# A nanobody against a cold-shock protein

The surface covered by this nanobody was a stretch of β-sheet on the cold-shock protein of Desulfonema ishimotonii. Its strands displayed tryptophan, tyrosine, phenylalanine and histidine rings, and the surrounding loops added charged, polar and hydrophobic side chains. All structures and binding effects described here were predicted by computation, and none was measured.

Target sequence: MMIGRVKWFNKDKGYGFIETETYQHVFVHYTCIENGCGIQGLQENEQVMIDEIRRSVQGLQATQVRRVKMRA

Starting nanobody (VHH): QVQLQESGGGLVQPGGSLRLSCAASGLTSGIIVMSWYRQAPGKERELVATTVVTIGVTQYADSVKGRFTISRDNAKNTVSLQMNSLKPEDTAVYYCNLDILRGGRVYEYWGQGTQVTVSS

This is the structural model for those sequences.
């Protein structure tokens, strides 16, 4: 579980990258966003919680992501 | 060098089927996303289908859901688009698109396109 910030998100294809506090880049697909808004996914620079990560030779892939509660 | 080669386009009657293929070579490490786009004359290029090859997730444009199926061939970096129940409005040049995602960056590649014509 770690905090990251959305580096970019492609709303047409439904994926993007999250940059962690340790500067790792984690791939995210919109289907892995808990209570997400469909393919619209995430906003650039949005802060998120990465709950689960899969590591492979292809890189880091988030398997569960939550949006951080709205700023107030 | 990354190279994409489409095949399978042609002329077909309404209600018919075609299978497009896109073979990718020269791939580097990273997360591989392969997509099909199409562009009819006078219209913007639109996304038809996409697959995140490394995790197997697929998506389709609403206009083709239930009629088109994107799939990957075993042992190759090849994706196919099975197009069933074709309609005249499916007429377009179909392009293979490849994104290689690594290090937080996207490396984008395009094929040259293959014509699909649906006409009586």
């Amino acid at each position: 579980m770690m905090i990251g910030r959305v580096k970019w998100f492609n709303k047409d294809k439904g994926y993007g990258f999250i940059e962690t506090e340790t500067y790792q880049h984690v791939f995210v697909h919109y289907t892995c966003i808990e209570n997400g808004c469909g393919i619209q996914g995430l906003q650039e620079n949005e802060q998120v919680m990465i709950d689960e990560i899969r590591r492979s030779v292809q890189g880091l892939q988030a398997t569960q992501v939550r949006r951080v509660k709205m700023r107030a | 060098q990354v190279q994409l080669q489409e095949s399978g386009g042609g002329l077909v009657q309404p209600g018919g089927s075609l299978r497009l293929s896109c073979a990718a070579s020269g791939l580097t490490s990273g997360i591989i996303v392969m997509s099909w786009y199409r562009q009819a004359p006078g219209k913007e290029r639109e996304l038809v289908a996409t697959t995140v090859v490394t995790i197997g997730v697929t998506q389709y444009a609403d206009s083709v859901k239930g009629r088109f199926t994107i799939s990957r061939d075993n042992a190759k970096n090849t994706v196919s688009l099975q197009m069933n129940s074709l309609k005249p409005e499916d007429t377009a040049v179909y392009y293979c698109n490849l994104d290689i995602l690594r290090g937080g960056r996207v490396y984008e590649y395009w094929g040259q396109g293959t014509q699909v014509t649906v006409s009586s």

Numbering ran sequentially along each chain, without an antibody numbering scheme. Each mutant was made from the best design so far, called the incumbent, and compared with it. Every mutation was in the nanobody.

## I32K

I32, in CDR1, had no stable contact with the target. With lysine in its place, predicted engagement persisted essentially unchanged, and the starting design remained the incumbent. K32 and the neighbouring backbone formed hydrogen bonds to target Q58, while the bond from binder G104 to target W8 disappeared. Gains and losses may have cancelled.

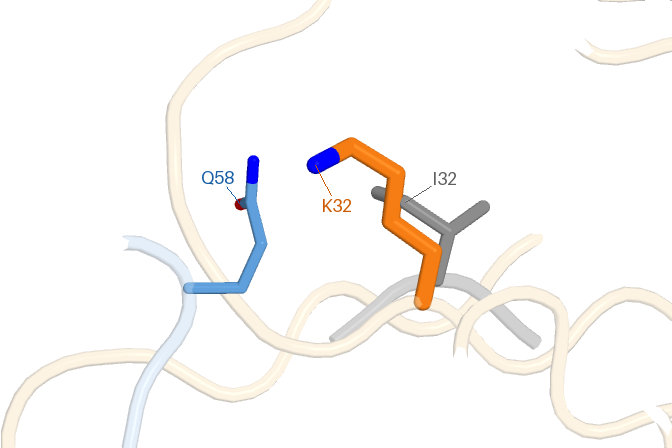
I32K beside target Q58, with the old side chain gray, the new one orange and the target blue. The close-ups each come from a single predicted structure, whose polar contacts are dashed; only those that persist from model to model count as bonds in the text.

## D99N

D99, in CDR3, formed a salt bridge with target K13 and a hydrogen bond to target Y15. In the D99N mutant, predicted recognition was poorer than in the incumbent. The complex could not be modelled reliably. Because asparagine is close to aspartate in shape but neutral, the missing charge was the likely cause.

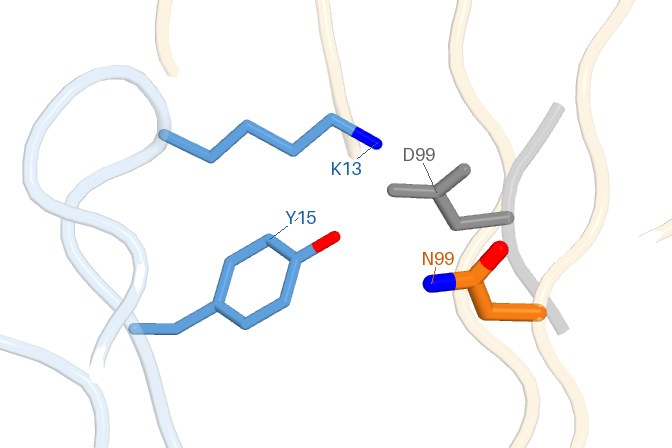
D99N with target K13 and Y15.

## G104W

G104, in CDR3, hydrogen-bonded through its backbone to target W8. The G104W mutant was expected to bind about as well as the incumbent and was not kept. Tryptophan preserved that bond and lay against target K7, F17 and H25, so added contact did not guarantee a benefit.

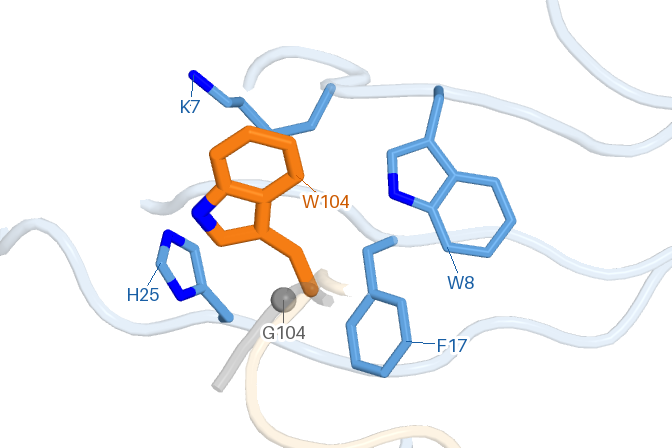
G104W among target K7, W8, F17 and H25.

## I31D

I31, in CDR1, rested against target F27 and Q58. Set against the incumbent, the aspartate mutant was inferior in computed binding. No dependable bound arrangement emerged, but a carboxylate, which is costly to strip of water, probably made a poor partner for the phenylalanine ring.

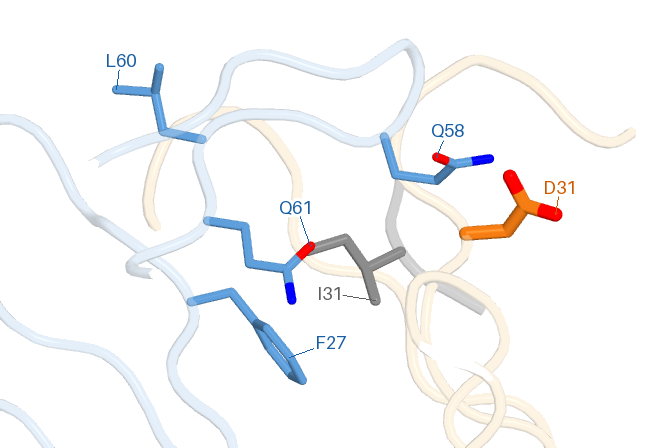
I31D with target F27, Q58, L60 and Q61.

## V106A

V106, in CDR3, leaned on target W8. For V106A, the binding prediction was a large improvement, and this mutant became the incumbent. Alanine still reached W8, and the backbone of binder G103 gained a hydrogen bond to target H25. The smaller side chain may have let the loop settle more comfortably onto the sheet.

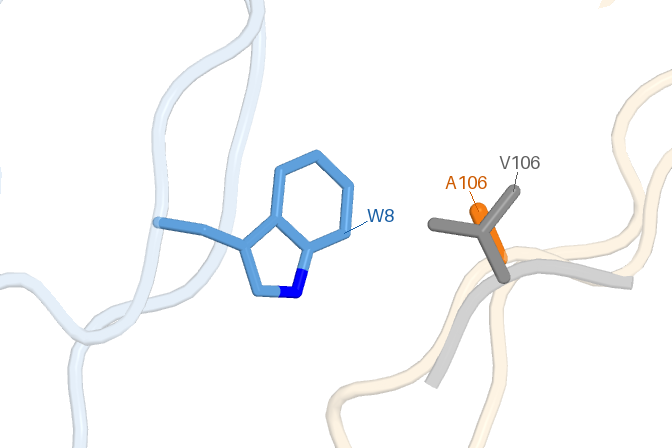
V106A beside target W8.

## L101A

L101, in CDR3, contacted target Y15, F17 and F27. Incorporating L101A was predicted to boost affinity, and it was carried forward with V106A. Alanine retained F17 and F27. Binder D99 now pressed against target Y15, the binder's G104 backbone bonded to target K7, and binder E108 formed a salt bridge with target K13, although binder I55 left target H29. Trimming leucine plausibly brought its neighbours within reach of their partners.

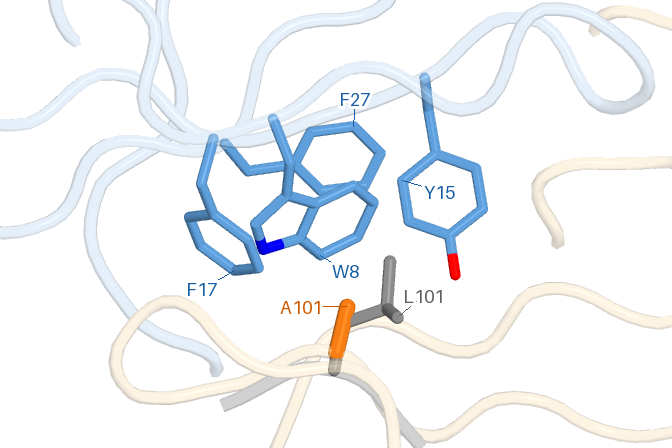
L101A with target W8, Y15, F17 and F27.

## R102M

R102, in CDR3, only grazed target F17. With methionine there, modelled engagement stayed about the same, and the incumbent stood. Methionine made equally slight contact, suggesting that this side chain contributed little.

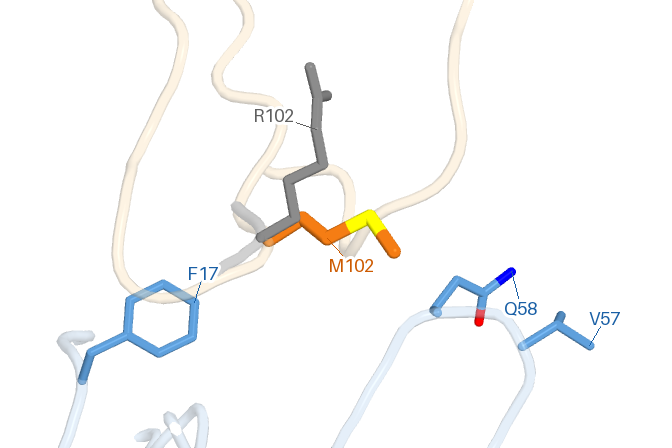
R102M near target F17, V57 and Q58.

## G30D

G30, in CDR1, lay at the fringe of target Q58. Predicted recognition by the G30D mutant fell below the incumbent's. Aspartate merely brushed target V57 and Q58, and binder I55 regained target H29. These contacts did not explain the decline, though the loop may have needed glycine's flexibility.

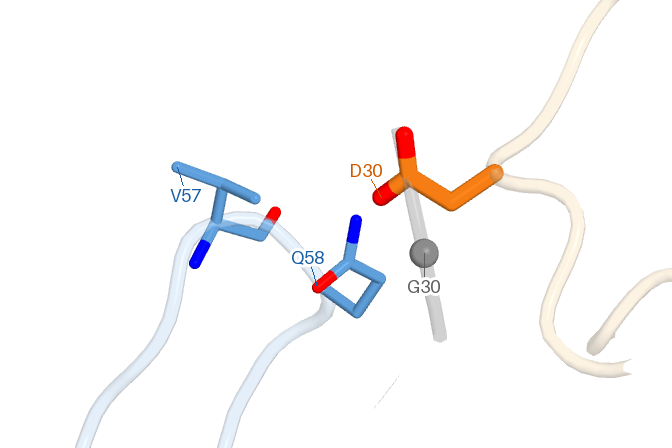
G30D beside target V57 and Q58.

## T50D

T50, in CDR2, made marginal contact with target K13. The T50D mutant was expected to bind less avidly than the incumbent. Aspartate skirted target D12 and K13 without forming a salt bridge. Binder T54 gained target Q58, but binder L47 lost target D12, and binder G104 lost its bond to target K7. Repulsion from D12 may have outweighed attraction to K13.

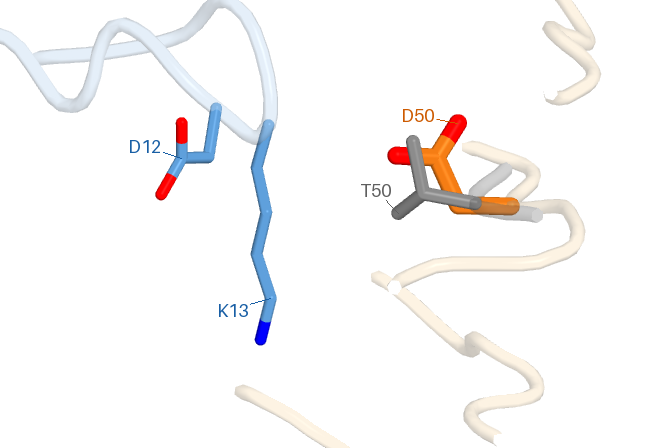
T50D with target D12 and K13.

## G104D

In the incumbent, the backbone of G104 hydrogen-bonded to target K7 and W8. Compared with that design, G104D proved far inferior in predicted binding. Aspartate lay against target K7 and H25 and kept the W8 bond, while binder T54 met target Q58. The K7 bond vanished with no salt bridge to replace it, so the charge may have been partly buried without compensation.

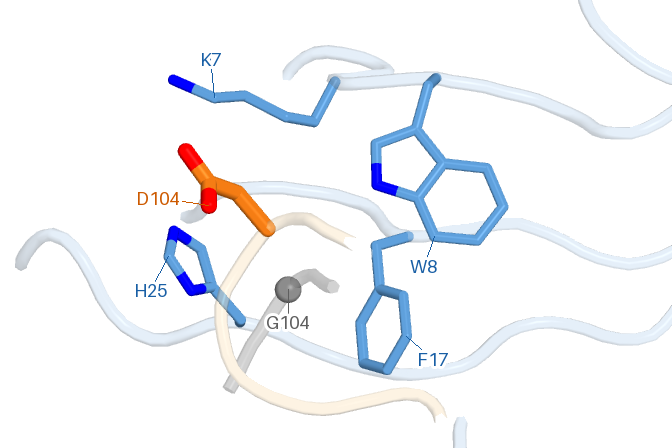
G104D among target K7, W8, F17 and H25.

## G104L

Leucine replaced the same glycine, the backbone partner of target K7 and W8. The computed verdict was weaker binding than the incumbent's. Leucine touched target H25, but both backbone bonds were lost, as were the links from binder G103 to target H25 and binder A101 to target F27. New contacts by binder I31, T54 and Q59 apparently did not compensate. Tryptophan had been tolerated before the K7 bond appeared, so glycine may have mattered only in the reseated loop.

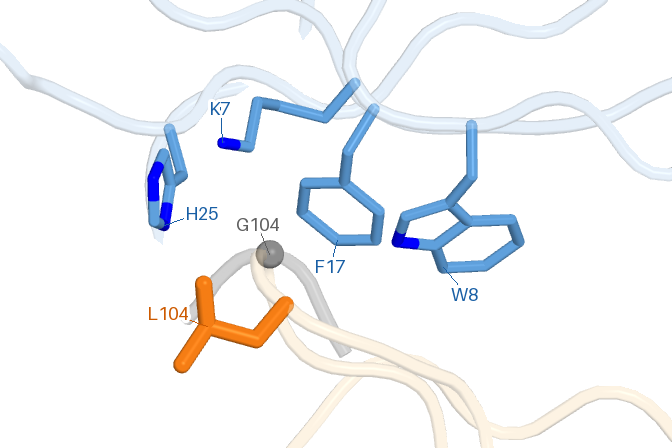
G104L among target K7, W8, F17 and H25.

## G103M

G103, in CDR3, made a backbone hydrogen bond to target H25. Incorporating methionine was predicted to leave affinity about the same, and it was not adopted. The bond gave way to glancing contacts with target K7, F17 and H25, suggesting that it was dispensable in this design.

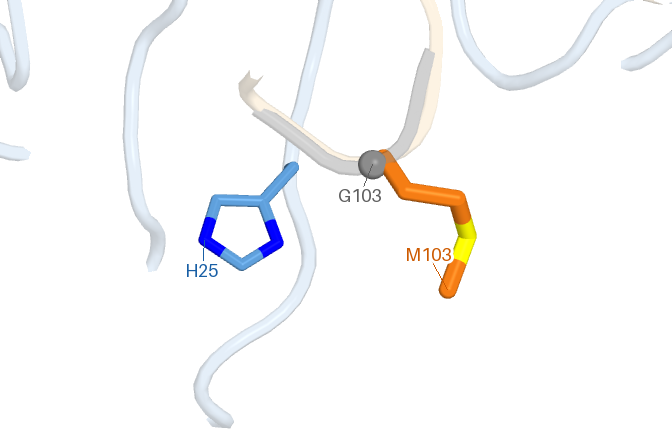
G103M beside target H25.

## V33K

V33, in CDR1, sat against target Y15. With lysine there, predicted engagement waned sharply. The mutant could not be placed on the target with confidence. A long, charged side chain probably suited neither the aromatic surface nor the nearby positive charge of target K13.

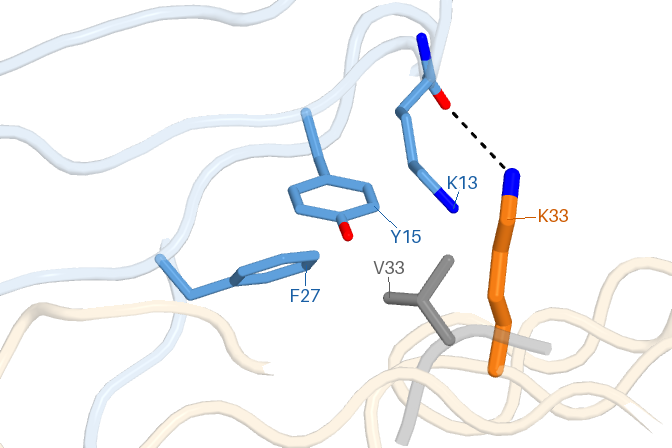
V33K with target K13, Y15 and F27.

## T58V + A101M + R102K

T58, in CDR2, had no lasting target contact; in CDR3, A101 touched target F17 and F27, and R102 grazed F17. In the triple mutant, modelled recognition was poorer than in the incumbent.

V58 and K102 behaved like their predecessors, while M101 spread across target W8, Y15, F17 and F27. Binder V33 and T54 gained contacts, but binder Y37, L47 and Q59 parted from target K13, D12 and I39, respectively. Renewed bulk at position 101 may have shifted the nanobody, consistent with L101A, although no single mutation could be blamed.

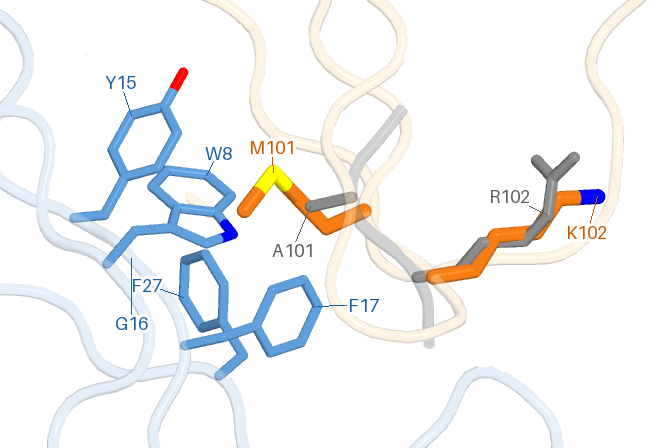
A101M and R102K with target W8, Y15, G16, F17 and F27.

## I31Y + S35R + V57R

In CDR1, I31 contacted target F27 and Q61, and S35 just reached target K13; in CDR2, V57 rested on target H29. This mutant was expected to bind far less avidly than the incumbent.

Y31 extended along target Q58 to Q61, kept F27 and bonded to the target's G59 backbone. R57 added a hydrogen bond to target T31. However, R35 put a positive charge against target K13, and binder Y37, L47 and Q59 again lost contacts. Repulsion was a plausible cause, but S35R was not tested alone.

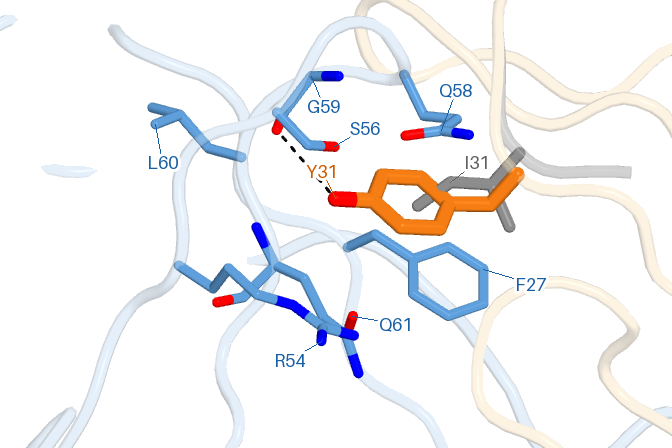
I31Y with nearby target residues, including F27, Q58, G59 and Q61.

## I32K + V52T + G56P

I32 in CDR1 and G56 in CDR2 lacked stable target contacts, whereas V52 in CDR2 lay against target F27 and H29. Together, the three mutations were predicted to raise affinity, and the mutant became the incumbent.

K32 hydrogen-bonded to target Q58, T52 kept valine's partners, and P56 made no persistent contact. Binder T54 bonded to target Q61, binder I55 returned to target H29, and binder V57 moved from H29 to target T31. Proline may have reshaped CDR2, but the credit could not be divided, and I32K alone had been neutral in the starting design.

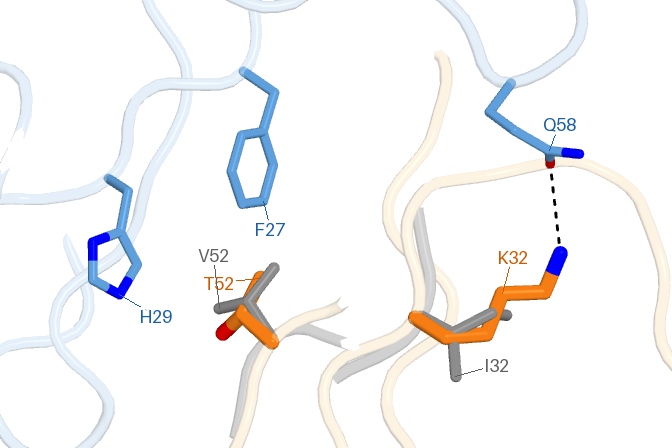
V52T and I32K with target F27, H29 and Q58.

## What the target wanted from a binder

The best design carried I32K + V52T + G56P + L101A + V106A. Its predicted binding was far better than the starting nanobody's, and its interface was modelled with confidence.

Final sequence: QVQLQESGGGLVQPGGSLRLSCAASGLTSGIKVMSWYRQAPGKERELVATTTVTIPVTQYADSVKGRFTISRDNAKNTVSLQMNSLKPEDTAVYYCNLDIARGGRAYEYWGQGTQVTVSS

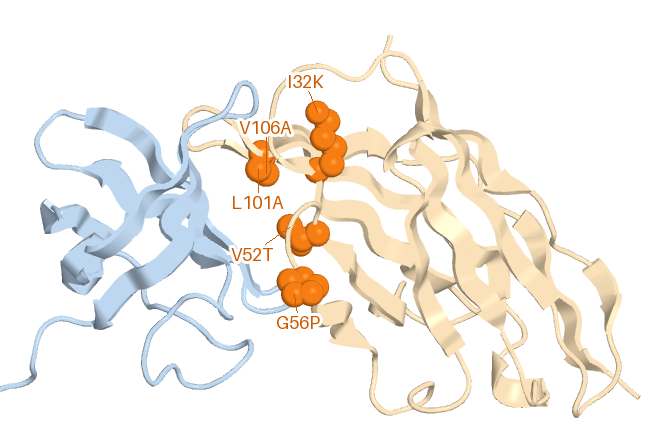
The final complex, with the target pale blue, the nanobody pale orange and the side chains that differ from the start as orange spheres.

The predictions favored compact, nonpolar side chains over the target's aromatic rings. Binder I31 and V33 covered target F27 and Y15, binder A101 met target F17 and F27, and binder A106 met target W8. Alanine outperformed the larger residues tried at 101 and 106, and with both in place, glycine best suited binder position 104, whose backbone bonded to target K7 and W8.

Around target K13, the favored arrangement was an acidic binder D99, supported by E108, a hydrogen bond from N97 and contact from Y37. At the rim, the binder's polar K32 and T54 bonded to target Q58 and Q61, while binder T52 and I55 covered target H29. Binder positions 102 and 103 tolerated methionine.

The predictions argued against neutralizing binder D99, placing aspartate at 30, 31, 50 or 104, or placing lysine at 33, and more tentatively against arginine at 35. They also gave no reason to enlarge a side chain merely to touch more of the target.